The starting design is a 71-residue minibinder that rests mainly its second and third helices against the target, a D-isomer specific 2-hydroxyacid dehydrogenase NAD-binding domain-containing protein from Gammaproteobacteria.

Target: MALLFSYAGADPESWRREFAKHLPDLDFRVFPDVGDPAEIEFVALWMHPVGDLRHYPNLKAILSFGAGVEHIIRDPELPAGVPIVRLVDDLVVRDMAMHAVHWVIHFHRNYHLYQQDQPKKLWRRHPHRDPAQRRVGFLGMGAMGAVAAKFVRDLGFSVSGWGRDPVNVEGVEFYQGDESLAAFLQQTDILINVLPLTPATENLLNAERFAQLPAGACVINISRGPILVENDLIEALDSGHLEAAALDVFRSEPLAAESPLWGHPKVFVTPHIAGINYAHSAARLMADNIKRVEAGEPPFPIYDPVRGY

Starting design: MEEVIERLVDYMLDVFLERSRDGDLDAYQFFADFVLKFRELTGNTDKDDVYDAYSQVWVEVRRRAKNMGLF

The two are predicted to dock like this:
């Protein structure tokens, strides 16, 4: 059984060692050195060359280096009937939740204002409200959104979530479905986008939706750039309706040097760092899925093309 | 192979070699470094063109790195 490692820019020998801890007899091959294509039963990949996977007639599963699979499904020549297995790692989920908590605290405690004051040498207090009166809303209540909501709830904030599928998280008010989105936004002071990118979520955060947030609201985007309309955000910040935004993802990445987002005083940029894989943990999870398939069991979690995630 | 592709291969091979020596290889950063250089050399921001060029470039970078005995 051979695994094709197709992960540009990664150190293949480091990954070979991590996989070997769990699959010591694994035939680990580094793209483009595939050997006999008929021997490839698994691929672990990021941004693979379009059309490459049609060359592997015995492919049993496609293992994504990431929870998002846009880098895979852009290939119109994927083999039919081969599951795409997302990488959903509790360590990465925790890191993304911590990133969300950081920005909630940052805006709630007015650290963004103190950062503006420091070069002006201003000794000025900015009062903040009781966390229980600060309403934090999660767009998306999947695995990551639910964990982040619990972390923020446990800090004493008023927390709600929105999604299309029913979710029950103790102490978190849930708004379900398209008809409830406006009501959810209208009672959210700090909005955190954790939705997957689908045709239904592309451009979801636009001028209309920003206007539905209360005056002085903050926006945090840590999932996918195309969900948020960047020019509409800038206008909402410039008008004073929105207080600040923390953006980890962008419509075009890397963010162009000419983008007004870099220099905007109310925008805080990080370069897609909310959730970064741990090689040791990712290799273990992928190895576990290889073992499941070899035992005749389905791998987990599988990308669902109907849901888009 | 176009002249732009050849320049990108040369550049990205240097990036790979430097980051490999530093123990700092990161697949997302490698792609980001590529996109920035592609935009610099071509002025082109079209996603399909970026992805097509990336596929050609990293395959050749990987091939050259293997021929140098790096894996």
């Amino acid at each position: 059984m051979a695994l094709l490692f197709s992960y540009a820019g990664a150190d293949p020998e480091s990954w070979r060692r991590e996989f070997a801890k769990h699959l010591p007899d694994l035939d680990f091959r580094v793209f483009p050195d595939v050997g006999d294509p008929a021997e490839i039963e698994f691929v672990a990949l990021w941004m693979h060359p379009v059309g490459d996977l049609r060359h592997y007639p015995n492919l049993k599963a496609i293992l994504s280096f990431g929870a998002g699979v846009e880098h895979i499904i852009r290939d119109p020549e994927l083999p039919a009937g081969v599951p795409i297995v997302r990488l959903v790692d509790d360590l990465v989920v925790r890191d993304m939740a911590m990133h969300a908590v950081h920005w909630v605290i940052h805006f709630h405690r007015n650290y963004h204002l103190y950062q503006q004051d420091q070069p002006k040498k201003l000794w000025r207090r900015h009062p903040h409200r009781d966390p229980a009166q600060r309403r934090v809303g999660f767009l998306g209540m999947g695995a990551m959104g639910a964990v982040a909501a619990k972390f923020v709830r446990d800090l004493g904030f008023s927390v709600s979530g929105w999604g299309r599928d029913p979710v029950n998280v103790e102490g978190v008010e849930f708004y379900q479905g398209d008809e409830s989105l406006a009501a959810f936004l209208q009672q959210t002071d700090i909005l955190i986008n954790v939705l997957p990118l689908t045709p239904a979520t592309e451009n979801l955060l636009n001028a209309e939706r920003f206007a539905q947030l209360p005056a002085g609201a903050c926006v945090i985007n840590i999932s996918r750039g195309p969900i948020l309309v960047e020019n509409d955000l800038i206008e909402a910040l410039d008008s004073g309706h929105l207080e600040a935004a923390a953006l980890d993802v962008f419509r075009s990445e890397p963010l162009a040097a000419e983008s007004p987002l870099w220099g905007h005083p109310k925008v805080f940029v990080t370069p897609h760092i909310a959730g970064i894989n741990y090689a040791h943990s990712a290799a273990r999870l992928m190895a576990d899925n290889i073992k499941r398939v070899e035992a005749g069991e389905p791998p987990f979690p599988i990308y669902d093309p109907v849901r888009g995630y | 192979m176009e002249e732009v592709i050849e320049r990108l291969v040369d550049y990205m091979l240097d990036v790979f070699l430097e980051r490999s020596r530093d123990g700092d290889l990161d697949a997302y950063q490698f792609f980001a470094d590529f996109v920035l250089k592609f935009r610099e050399l071509t002025g082109n921001t079209d996603k399909d063109d970026v992805y097509d060029a990336y596929s050609q470039v990293w395959v050749e970078v990987r091939r050259r790195a293997k021929n140098m005995g790096l894996f």

Helix 2 reaches the target's Y7 to G9 loop, W46, M47 and the loop around P254. Helix 3 covers target V30 to D33, M47 and P49. All structures and binding effects here come from computation, not experiment. Each variant mutates the baseline, the best binder so far.

What happens with Y to I at position 28 and R to L at position 62?

Prediction: The pair is expected to reduce affinity. Binder Y28 lies against target W46 and H272 and hydrogen-bonds to E253, whereas isoleucine only grazes W46. Leucine loses the arginine's bond to the target's Y7 backbone. Either loss could matter.

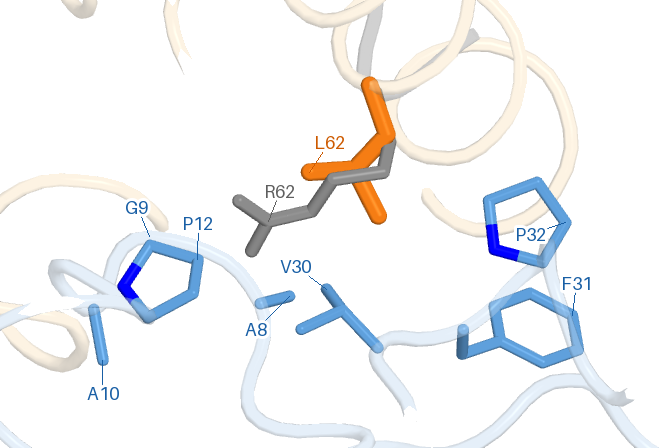
R to L at position 62, old side chain gray and new orange, with target residues including V30, F31 and P32 in blue. Only one of the repeated predictions is pictured each time, with dashes for its possible hydrogen bonds; the description keeps to bonds found in a majority of the models.

How about D to T at position 26, R to F at 39, Y to W at 51 and K to Y at 66?

Prediction: A large predicted loss. The variant cannot be placed reliably, so its contacts are unknown. Removing binder R39's hydrogen bonds to target S252 and P254, and binder K66's salt bridge to target D33, may contribute.

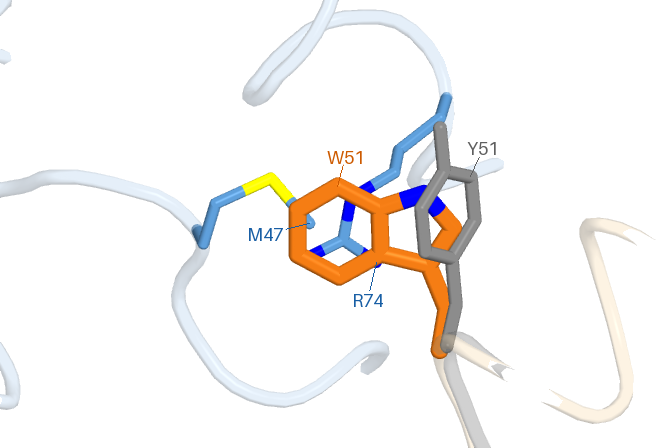
Y to W at position 51, overlaid on the earlier pose beside target M47 and R74.

What follows from Y to I at position 28, F to L at 30, W to K at 58 and R to F at 62?

Prediction: This is expected to be a far weaker binder. No dependable binding mode emerges. Three interface aromatics disappear together, including binder W58, whose broad contact with target A8, F31 and P49 a lysine probably cannot replace.

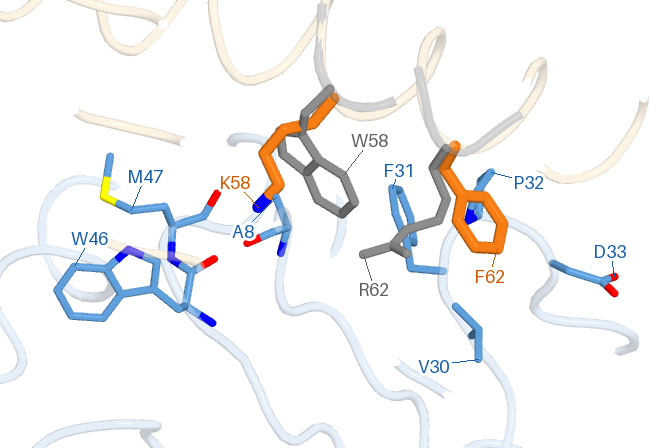
W to K at position 58 and R to F at 62, overlaid on the earlier pose near target A8, F31 and P32.

What of D to E at position 24, Y to R at 51, S to N at 55 and R to Y at 62?

Prediction: The modelled interface improves, and this becomes the baseline. Binder R51 leaves the tyrosine's contact with target R74 and hydrogen-bonds to H48 and the backbones of H48 and H71. Binder N55 and Y54 gain bonds to the target backbone at M47 and A8, respectively. Binder Y62 bonds to target D33 in place of Y7, while E24 makes no lasting contact. The added hydrogen bonds plausibly help, though no single mutation can be credited.

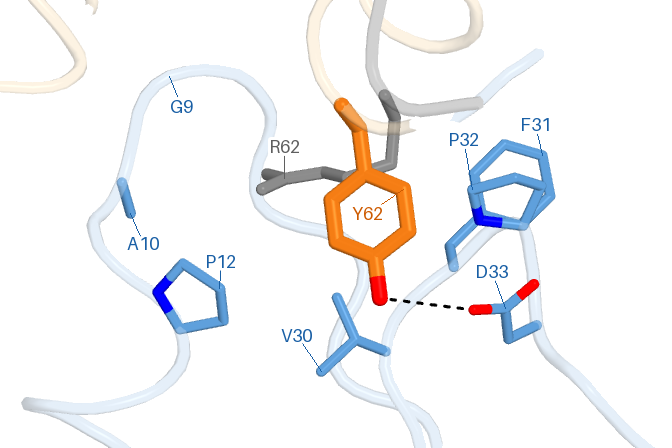
R to Y at position 62, with target V30, P32 and D33.

What do A to M at position 32 and Y to W at 54 bring?

Prediction: They are predicted to be harmful. Methionine adds contact with target E253, but tryptophan switches its backbone partner from target A8 to M47. Binder N55 loses its own bond there, and binder R51 loses one to target H48, suggesting that the larger ring disturbs its neighbours.

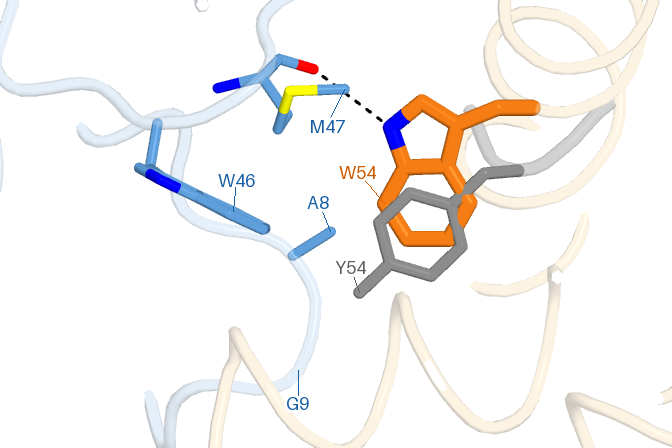
Y to W at position 54, with target A8 and M47.

How does the binder respond to F to S at position 30, R to L at 51, Y to F at 62 and L to E at 70?

Prediction: The modelled interface deteriorates sharply. Serine gains a bond to the target's G9 backbone, and glutamate finds no steady partner. Leucine and phenylalanine cannot keep the hydrogen bonds to target H48, H71 and D33, which may outweigh that gain.

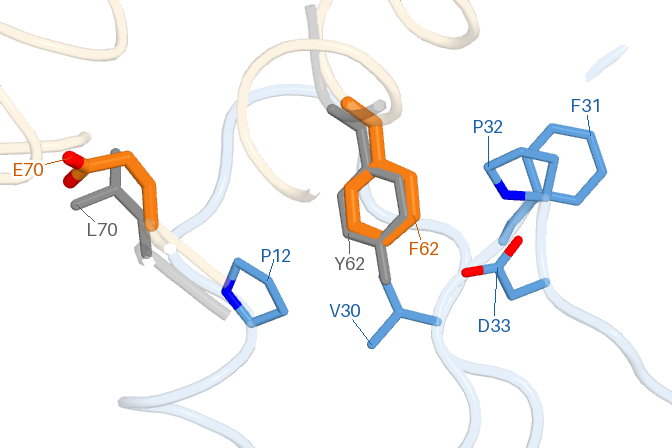
Y to F at position 62 and L to E at 70, with target P12, P32 and D33.

And A to V at position 32, K to W at 47, R to T at 51 and Y to I at 54?

Prediction: A weaker binder is expected. Valine still meets target P254, and tryptophan reaches target M47. However, threonine lacks the arginine's bonds to target H48 and H71, and isoleucine drops the bond to target A8. Nonpolar contact seems a poor substitute.

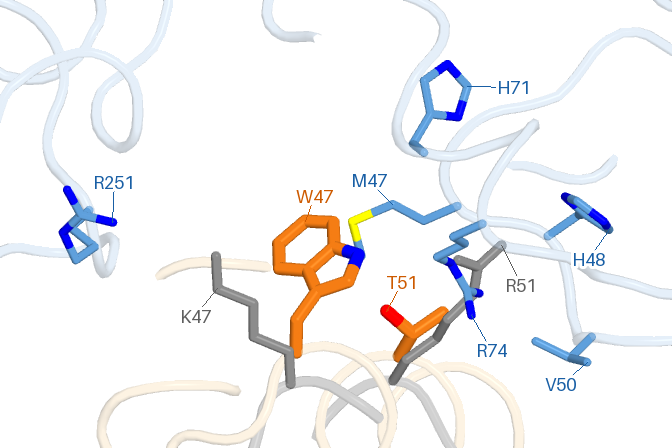
R to T at position 51 and K to W at 47, with target M47, H48 and H71.

What comes of Y to V at position 28, R to Y at 39, W to L at 58 and Y to I at 62?

Prediction: These are expected to reduce affinity greatly. The binder's placement becomes uncertain. Shrinking three aromatics probably removes contact around target W46, A8 and P32, and the arginine that bonds to target S252 is also gone.

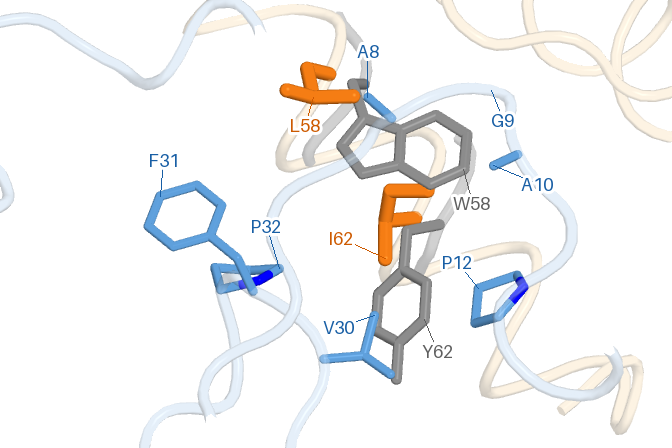
Y to I at position 62 and W to L at 58, overlaid on the earlier pose near target A8, V30 and P32.

How do D to L at position 26 and V to F at 59 fare?

Prediction: A predicted loss. Leucine gives up a faint touch on target G9, while phenylalanine keeps target F31 and P32 and adds P49. These contacts do not explain the decline.

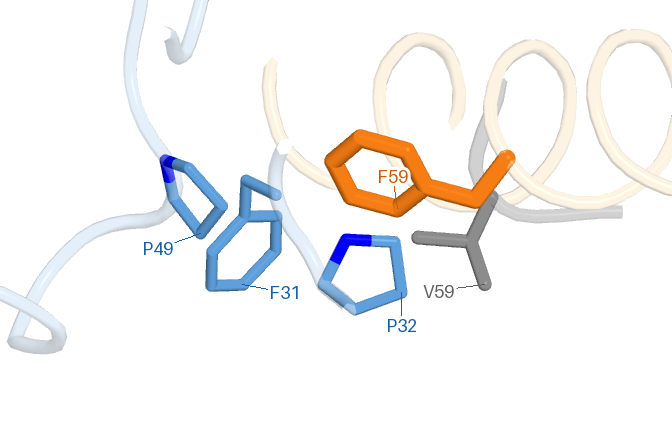
V to F at position 59, with target F31, P32 and P49.

What about L to R at position 25, F to V at 31, D to L at 48 and F to M at 71?

Prediction: The set is predicted to be very harmful. Arginine gains a bond to the target's G9 backbone, and methionine stays on target P12. Likelier costs are losing binder F31's ring against target W46 and M47, and binder D48's salt bridge to target R74.

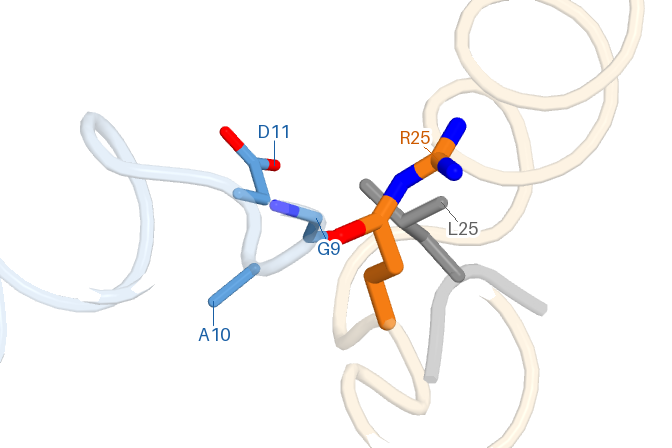
L to R at position 25, with target G9, A10 and D11.

What is the effect of K to N at position 66 with F to I at 71?

Prediction: The modelled interface deteriorates. Isoleucine still meets target P12, but the short, neutral asparagine cannot form lysine's salt bridge to target D33, a plausible cause.

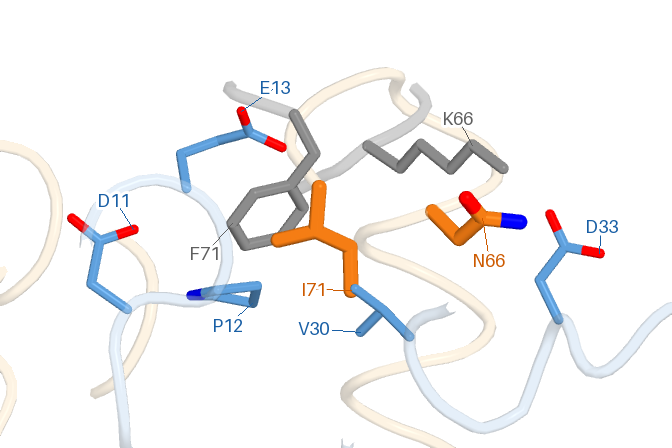
F to I at position 71 and K to N at 66, with target P12 and D33.

Where do A to W at position 32, R to H at 39, K to H at 66 and F to W at 71 lead?

Prediction: A much weaker binder is expected. There is no trustworthy pose to inspect. Tryptophan may crowd target P254, and the histidines may be too short for target S252 and D33.

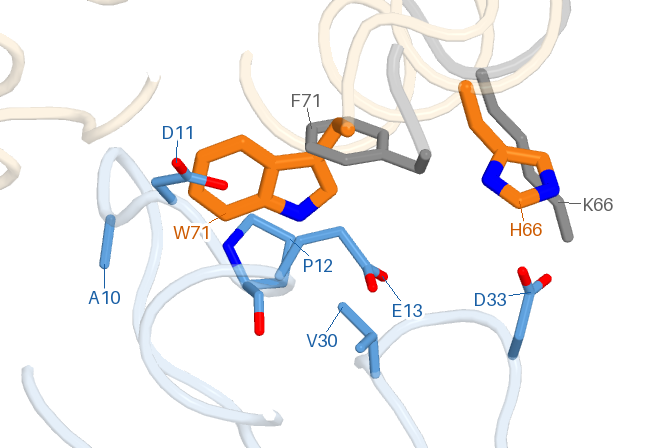
F to W at position 71 and K to H at 66, overlaid on the earlier pose near target P12 and D33.

What happens with V to T at position 35 and K to P at 47?

Prediction: The pair is expected to enhance affinity, and both join the baseline. Threonine keeps valine's contact with target P254. Proline removes a lysine that brushes target R74 and R251, perhaps easing charge repulsion. Elsewhere, binder F16 reaches target G9, and binder W58 touches target F31 and bonds to its backbone. Neither mutation's share is isolated.

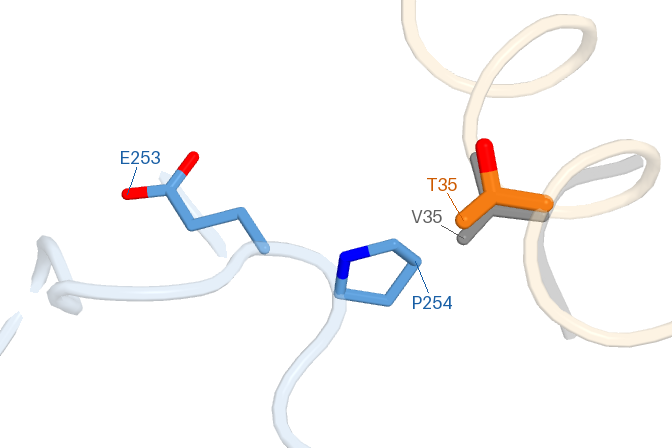
V to T at position 35, with target E253 and P254.

How about R to K at position 51 and V to L at 59?

Prediction: A large predicted loss. Leucine retains target F31 and P32. Lysine loses the bonds to target H48 and H71 and sits near the target's positive R74, suggesting that charge alone cannot replace arginine's branched hydrogen-bonding group.

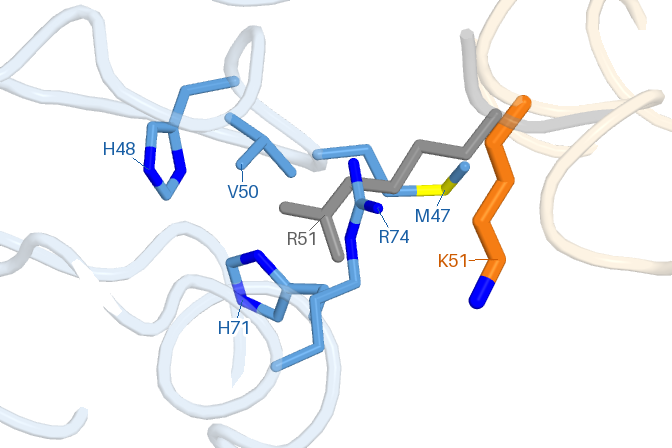
R to K at position 51, with target H48, H71 and R74.

What if R to K at position 51 comes with Y to L at 28?

Prediction: The modelled interface again deteriorates greatly. Lysine behaves as before, while leucine keeps target W46 but loses H272 and E253. Lysine is the shared suspect, though neither variant tests it alone.

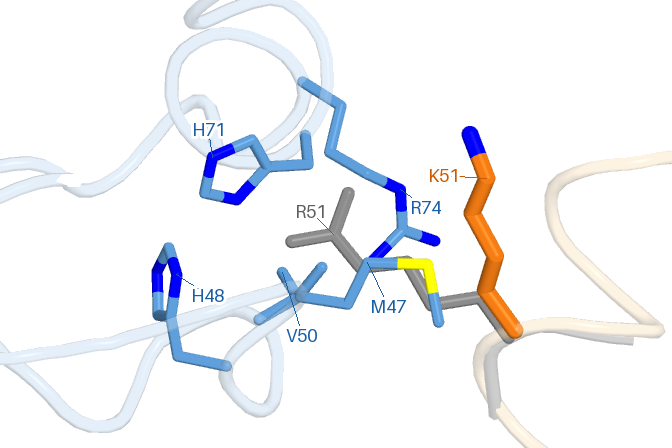
R to K at position 51, among target M47, H48, V50, H71 and R74.

What do A to Y at position 27 and Y to A at 54 do?

Prediction: They are predicted to be strongly harmful. The new tyrosine reaches target W46 while binder Y28 and F31 lose it, which suggests displacement. Alanine also forfeits the bond to the target's A8 backbone.

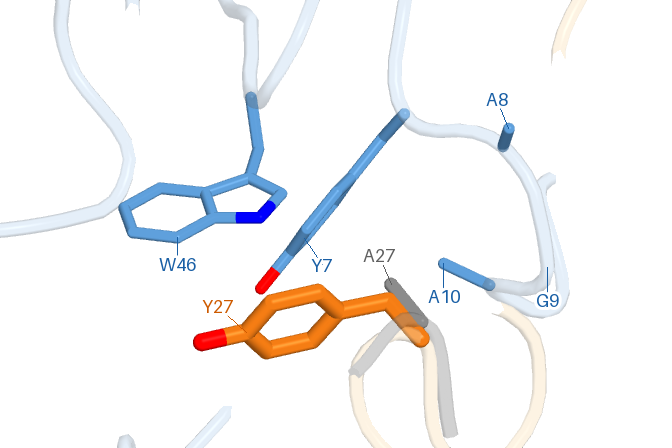
A to Y at position 27, with target Y7 and W46.

How do D to H at position 26 and F to Y at 71 fare?

Prediction: They are expected to reduce affinity. Histidine only skims target G9. Tyrosine gains a hydrogen bond to target D11, but binder Y62 loses target D33 and binder W58 loses packing against target F31, possibly a poor trade.

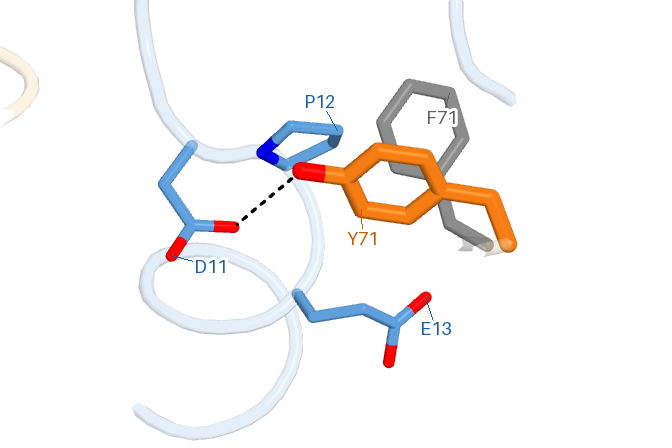
F to Y at position 71, with target D11, P12 and E13.

The best design carries D to E at position 24, V to T at 35, K to P at 47, Y to R at 51, S to N at 55 and R to Y at 62. Its interface is confidently modelled, and it is expected to be a far stronger binder than the start.

Final design: MEEVIERLVDYMLDVFLERSRDGELDAYQFFADFTLKFRELTGNTDPDDVRDAYNQVWVEVYRRAKNMGLF

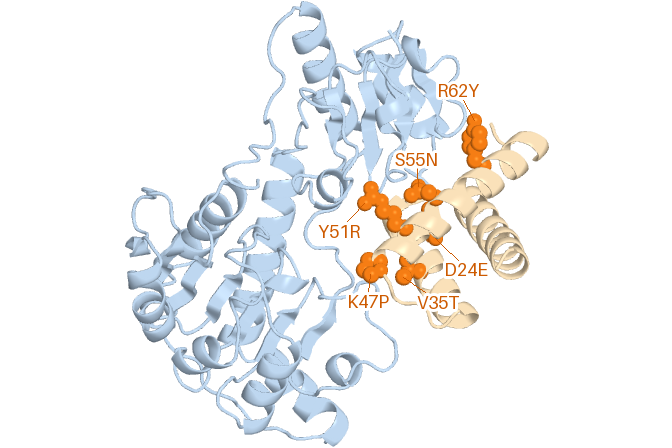
The final complex, target pale blue and binder pale orange, with mutated side chains as orange spheres.

Against this target, the predictions favor aromatic contact combined with specific hydrogen bonds, although every position's role is inferred from combined mutations. On helix 2, they favor binder Y28 and F31 against target W46, small residues at 27 and 32, and binder T35 and R39 by target P254. On helix 3, they favor binder R51 for target H48 and H71, binder Y54, N55 and W58 for exposed target backbone, and binder Y62 and K66 for target D33. They disfavor shrinking the interface aromatics, crowding target W46, trading hydrogen bonds for nonpolar contact, and placing lysine near target R74.